Student: The target is a dinitrogenase iron-molybdenum cofactor biosynthesis protein from Clostridiaceae, possibly a single domain of it, and the binder is a 63-residue minibinder.

Target sequence: MIISVPYENGQIFQHFGRTEQFKIYKTENNKITDSKIVSTNGNGHGALVNILKSLEVSILICGGIGEGAQNALAEKGIQFFGGVSGSADNAVKDYLEGNLNFDAHIKYNHHQDNNHSCTNHVHNCSH

Starting binder sequence: SLMERWLQEFARRLRNSPSPIAAEVMRRVRARPGDYAGLSEEQFMDAVYDEYLAVKRERAAAQ

Folding the sequences together gives this model.
């Protein structure tokens, strides 16, 4: 099984769409057997998801992730666990042990994507 | 404001990896709030992390 993490200096980089690196973990029998750091060089969630697909990643553990990236992952059959922070190595170990703290409903506040005030807080709702 | 709420979320996520880069980004955003007016949360985070990478490059170039 291959797990990926957006990566900066040992830590989970907190914006999937802007990550400059992924750390890629090969796992067998719920243990990490190998890992490597891969540079992204691409922009936007489409290029990043294509990198993950080409590396045969099945699972992404990440922090912040936008709705477009979530949709692209689903189209490629890549499962993600969002809202995770801290050490990349520890997050992968926690996942393999069944102890990962993640947010099952992680996303940016999408109800403001058209007019950003559709919560009825201010007059500028134009829907 | 929504901008300040979202900026605090950016800071909260980086508390496990404190960084002078994050502190400088927060200072720049707060100095020019009009540049972020009207953004969605996703657009705001995109802009904040673009600034993060810009500060990171500036500091690497100063070495």
């Amino acid at each position: 099984m291959i797990i990926s993490v957006p990566y900066e200096n040992g830590q989970i980089f907190q914006h999937f769409g802007r990550t400059e690196q992924f750390k890629i973990y090969k796992t067998e029998n719920n243990k990490i057997t190998d890992s490597k750091i891969v540079s992204t060089n691409g922009n936007g969630h489409g290029a990043l998801v294509n990198i993950l697909k080409s590396l045969e990643v099945s699972i992404l553990i990440c922090g912040g992730i936008g709705e477009g990236a979530q949709n692209a992952l689903a189209e490629k059959g890549i499962q993600f666990f969002g809202g995770v922070s801290g050490s990349a190595d520890n997050a992968v170990k926690d996942y393999l042990e069944g102890n990962l703290n993640f947010d099952a409903h992680i996303k940016y506040n999408h109800h403001q994507d058209n007019n950003h005030s559709c919560t009825n807080h201010v007059h500028n709702c134009s829907h | 404001s929504l901008m300040e709420r979202w900026l605090q979320e950016f800071a909260r996520r980086l508390r496990n990896s404190p960084s002078p880069i994050a502190a400088e980004v927060m200072r720049r955003v707060r100095a020019r709030p009009g540049d972020y007016a009207g953004l969605s949360e996703e657009q705001f985070m995109d802009a904040v992390y673009d600034e993060y990478l810009a500060v990171k490059r500036e500091r690497a170039a100063a070495q």

Where do they meet?

Tutor: Mostly on the target's loops, around E8, Q11, F13, Q14, H15, R18 and E20, with further contacts at G66, S85, Y108 and N109. The binder presents its third helix, part of its first helix and a loop. All the structures and binding outcomes here are computed, and none is measured. Each variant is compared with its parent, the best design up to that point.

Student: How would you describe the impact of the binder change R13E?

Tutor: Negative, according to the prediction. R13, on the binder's first helix, rests against the target's Q14. With glutamate there, the model cannot place the binder reliably. The side chain is shorter and its charge is reversed, and either could matter. We keep arginine.

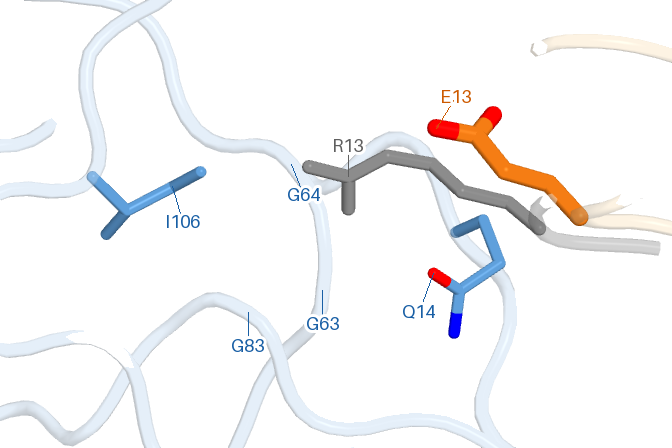
R13E beside the target's Q14, G63 and G64, with the old side chain in gray, the new one in orange and target residues in blue. These views use one predicted model apiece and draw its polar contacts as dashes; the text follows the consensus of the predictions, so the two can differ.

Student: Is the D46F variant worse at binding than the parent?

Tutor: Yes, it is predicted to be far worse. D46, on the third helix, hydrogen-bonds to the target's H15 and lies against R18, forming a salt bridge. Phenylalanine can make neither polar interaction and adds a bulky ring, which probably explains why no dependable binding arrangement emerges. Aspartate stays.

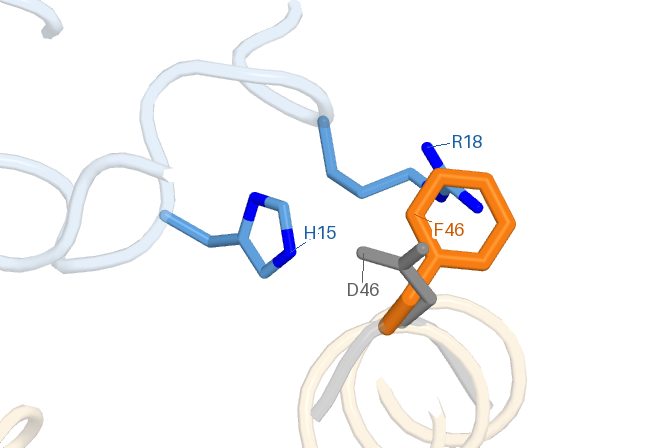
D46F laid onto the parent's pose, with the target's H15 and R18.

Student: Characterise the effect of E41D on binding.

Tutor: Unfavourable: modelled binding suffers. E41, also on the third helix, touches the target's Y108 and N109 and hydrogen-bonds to the N109 backbone. Aspartate keeps the charge but is one carbon shorter, apparently too short to hold any lasting contact. The binder also shifts, and its Y49 comes away from the target's Q14, so the cost may not be purely local. The parent stands.

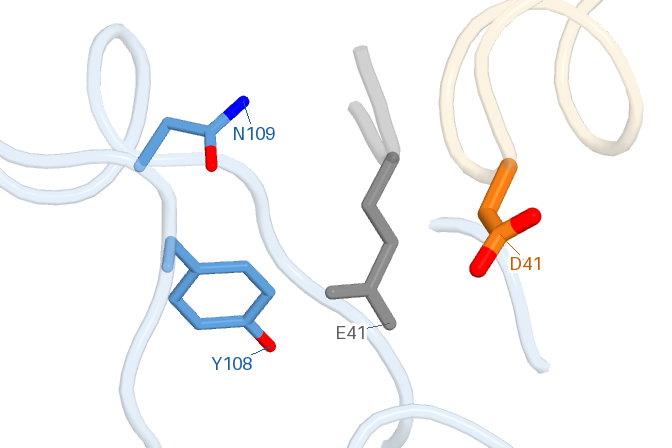
E41D with the target's Y108 and N109.

Student: Is it true that E42K would leave binding unaffected?

Tutor: No, binding is expected to drop. The binder's E42 sits against the target's G66 and Y108, and with lysine its docking becomes uncertain. The target's E67 is nearby, so a positive charge might look attractive, but it brings no predicted benefit. The contacts don't explain why. We keep glutamate.

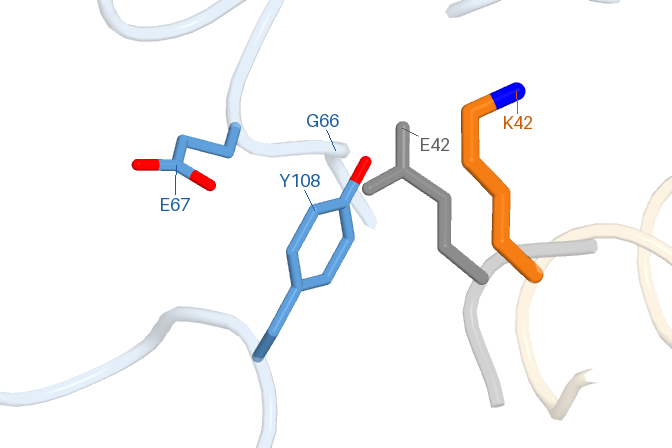
E42K with the target's G66, E67 and Y108.

Student: What impact does R13F have?

Tutor: Strongly negative, most likely. The parent's arginine leans on the target's Q14, whereas the phenylalanine variant finds no convincing placement. A rigid, nonpolar ring seems a poor substitute for a flexible, charged chain next to that polar residue, so the change is dropped.

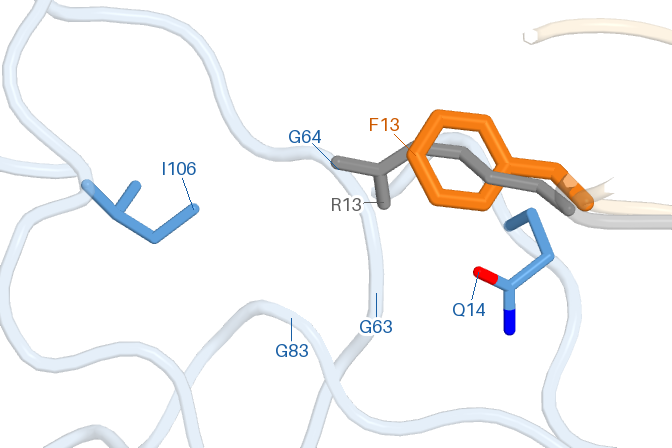
R13F with the target's Q14, G63 and G64.

Student: Does Y49F bind less well than the parent?

Tutor: No, it is predicted to bind better. Position 49, in the middle of the binder's third helix, nestles among the target's F13, Q14, H15 and R18, and phenylalanine keeps all those contacts. Only the hydroxyl goes, and it has no hydrogen bond to the target in the parent. Partly burying a polar group without a partner costs energy, so removing it plausibly helps. Y49F becomes the parent.

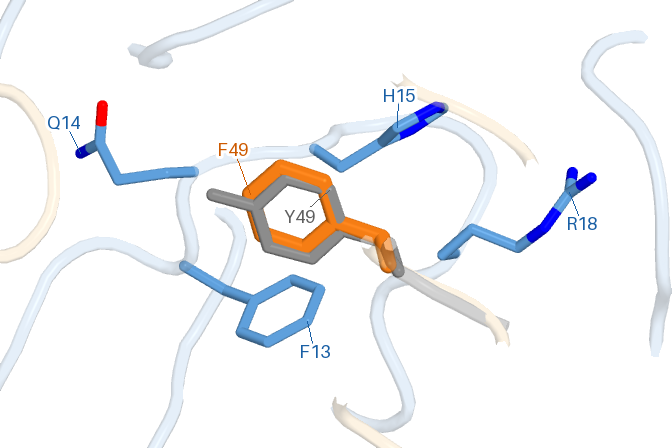
Y49F among the target's F13, Q14, H15 and R18.

Student: How would you characterise F49S?

Tutor: Very unfavourable: computed binding suffers badly. Serine is much too small to span the target surface from F13 to R18 that the ring covers, and the model no longer settles on a complex. I infer that this spot needs filling. Phenylalanine stays.

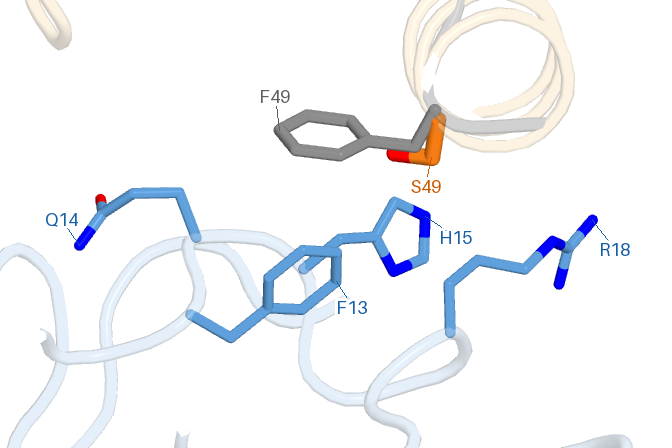
F49S laid onto the parent's pose, with the target's F13, Q14, H15 and R18.

Student: Would binding be unaffected by K56Y?

Tutor: No, it is predicted to fall sharply. K56, toward the end of the binder's third helix, forms salt bridges with both E8 and E20 of the target. Tyrosine leaves those neighbouring negative charges without their positive partner, a likely reason the variant has no trustworthy pose. We keep lysine.

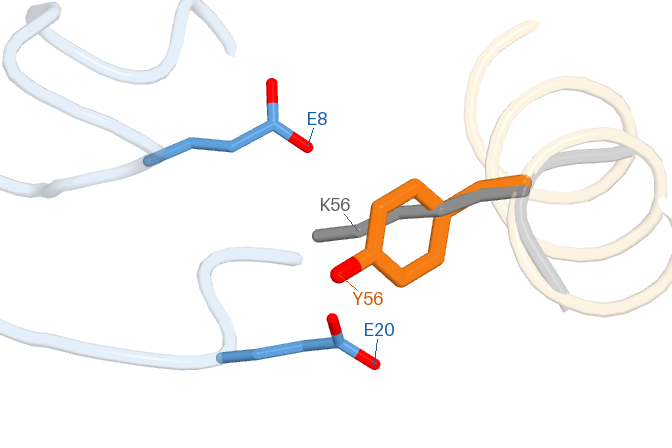
K56Y laid onto the parent's pose, with the target's E8 and E20.

Student: How would you describe the impact of L53V?

Tutor: Negative, in the model. In this parent, the binder's L53 lies against the target's R18 and E20, whose side chains have hydrocarbon stretches a leucine can cover. The shorter valine only grazes them. The binder also moves, and its E41 loses both its packing and its backbone hydrogen bond with the target's N109. Reach seems to matter at 53, and leucine is retained.

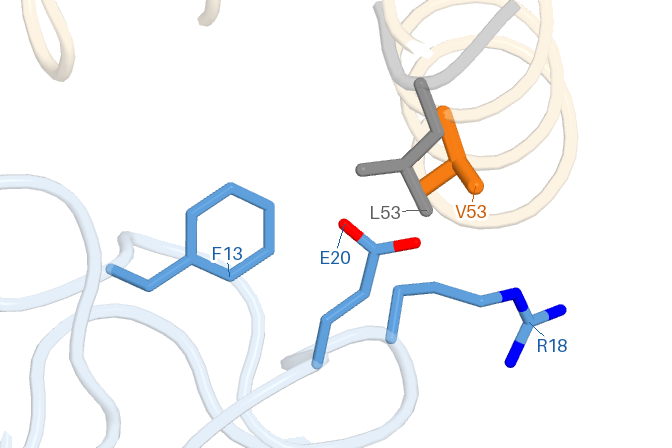
L53V with the target's F13, R18 and E20.

Student: Is Y52W a weaker binder than the parent?

Tutor: Yes, much weaker by prediction. The binder's Y52 packs against the target's E8 and F13 and hydrogen-bonds to E8. Tryptophan is still aromatic, but it is wider and carries its hydrogen-bond donor in a different place, so it probably cannot do both jobs. Its complex is poorly defined, and tyrosine stays. Compare position 49: there the hydroxyl has no partner on the target, while here it has one.

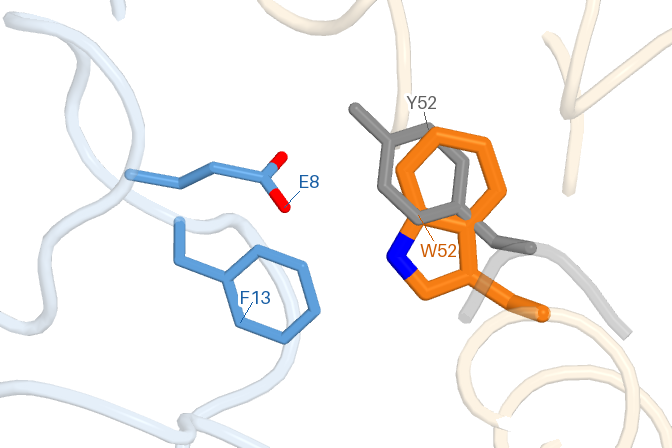
Y52W with the target's E8 and F13.

Student: Characterise the effect of D50E.

Tutor: Strongly unfavourable: predicted binding suffers a great deal. Yet the binder's glutamate touches the target's R18 and forms a salt bridge with it, just as aspartate does. The visible loss is elsewhere, where the binder's E41 lets go of the target's N109. The extra carbon may alter how the helix sits, but the contacts don't account for so large a drop. We keep D50.

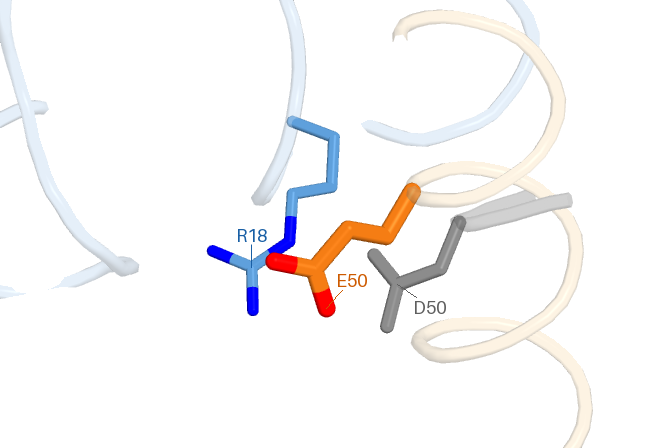
D50E with the target's R18.

Student: Is it true that L53F makes no difference to binding?

Tutor: No, a large drop is expected. Leucine fits against the target's R18 and E20, while phenylalanine leaves the binder without a clear position. Taken with valine, this suggests a narrow requirement for size and shape: one replacement falls short, and the other is probably too bulky or rigid. Leucine stays.

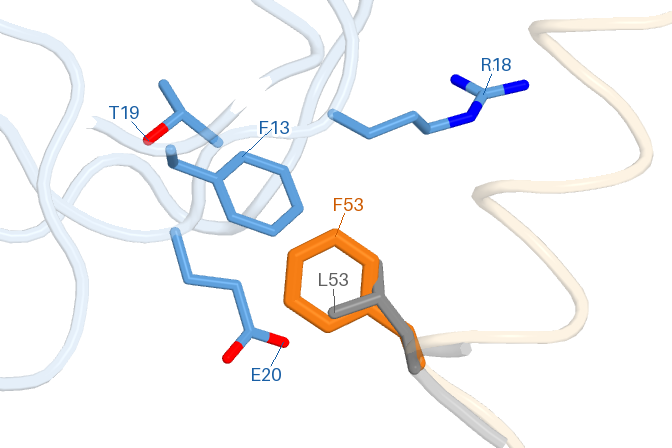
L53F with the target's F13, R18, T19 and E20.

Student: What is the impact of R13Q?

Tutor: Negative, most likely. Glutamine still rests against the target's Q14, so that contact alone doesn't explain the difference. Glutamate, phenylalanine and glutamine all lack arginine's reach and its positively charged, hydrogen-bonding tip, and I infer that one or both of these matter. The parent keeps R13.

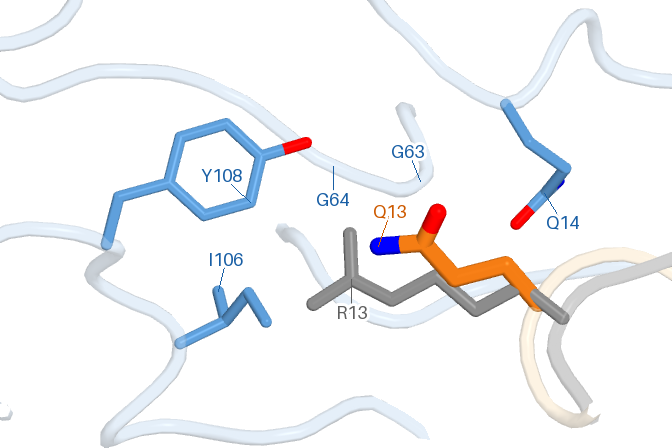
R13Q with the target's Q14, G63, G64, I106 and Y108.

Student: Is F49I worse at binding than the parent?

Tutor: Yes, far worse in the prediction. Isoleucine is hydrophobic, but it is branched and shorter, without the flat face that phenylalanine presents to the target's F13, Q14, H15 and R18. No reliable complex forms in the model. Hydrophobicity alone appears insufficient, so F49 remains.

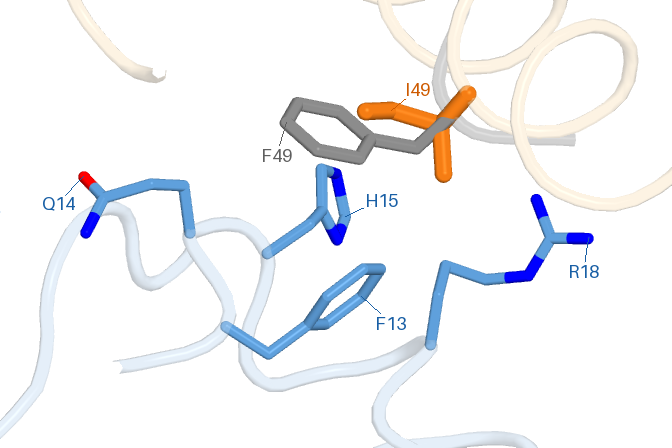
F49I with the target's F13, Q14, H15 and R18.

Student: How would you characterise F49H?

Tutor: Highly unfavourable: modelled binding falls steeply. Histidine offers that same patch a flat ring, but a smaller, more polar one, and the binder's placement is again unresolved. The residues tried here together suggest that the site prefers a full-sized, nonpolar aromatic ring. We keep phenylalanine.

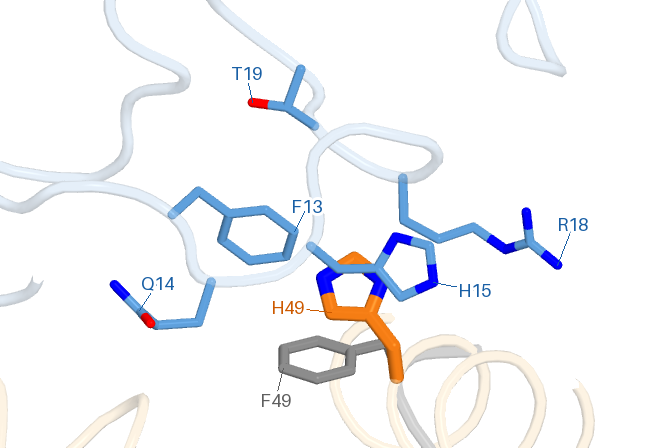
F49H laid onto the parent's pose, with the target's F13, Q14, H15, R18 and T19.

Student: Would L14Y leave binding unaffected?

Tutor: No, binding is predicted to rise greatly. In the parent, L14 on the binder's first helix touches the target's Q14, and tyrosine does too, perhaps offering it a broader surface. The binder shifts as well. Its S17 regains a hydrogen bond to the target's Q11, present in the starting design, while its E41 gives up Y108 and N109 altogether. The gain may therefore come from how the whole binder sits, and those E41 contacts are evidently dispensable in this pose. L14Y is carried forward.

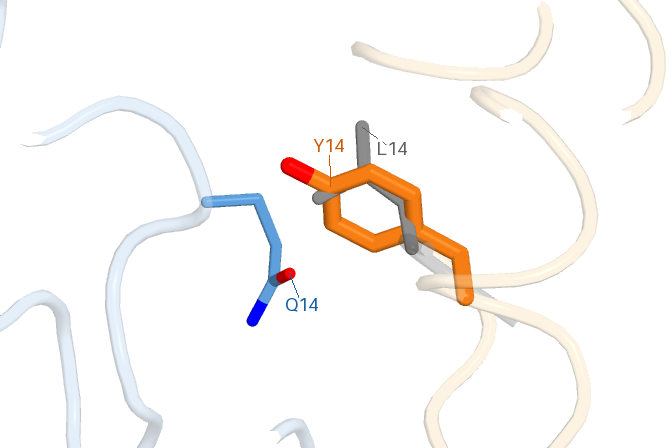
L14Y with the target's Q14.

Student: Which design comes out best overall?

Tutor: The one carrying L14Y+Y49F. It is predicted to bind far better than the start, and the model is confident of its interface.

Its sequence is: SLMERWLQEFARRYRNSPSPIAAEVMRRVRARPGDYAGLSEEQFMDAVFDEYLAVKRERAAAQ

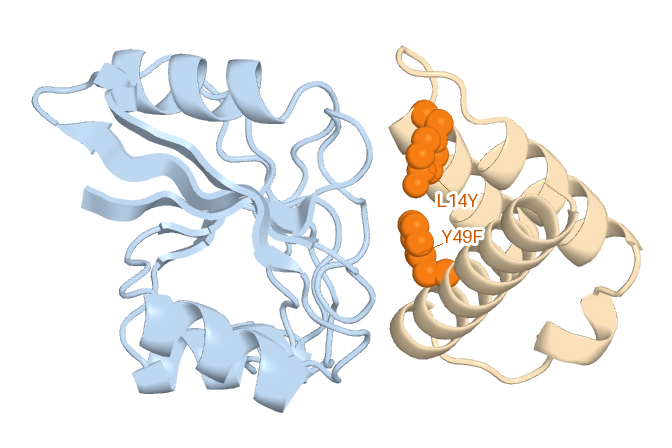
The whole final complex, with the target in pale blue, the binder in pale orange and the side chains changed by L14Y+Y49F as orange spheres.

Student: So what does this target want from a binder?

Tutor: The predictions favor a helix that combines a well-fitted nonpolar centre with matched polar partners. At the centre, binder position 49 does best as phenylalanine against the target's F13, Q14, H15 and R18, with leucine at 53 against E20. Around them, D46 hydrogen-bonds to the target's H15, D50 pairs with R18, Y52 meets E8 and F13, and K56 bridges E8 and E20.

From the first helix, the predictions favor R13 and Y14 against the target's Q14. In the final design R13 also hydrogen-bonds to that residue's backbone, and the binder's loop residue S17 bonds to Q11. At 42, glutamate against the target's G66 is preferred to lysine, despite the like charge of E67 nearby.

The things to avoid are aromatic rings in place of the charged residues at 13, 46 and 56, a small, branched or polar side chain at 49, and larger rings at 52 and 53. Even mild-looking changes of length deserve caution, since E41D, D50E and L53V all lower predicted binding.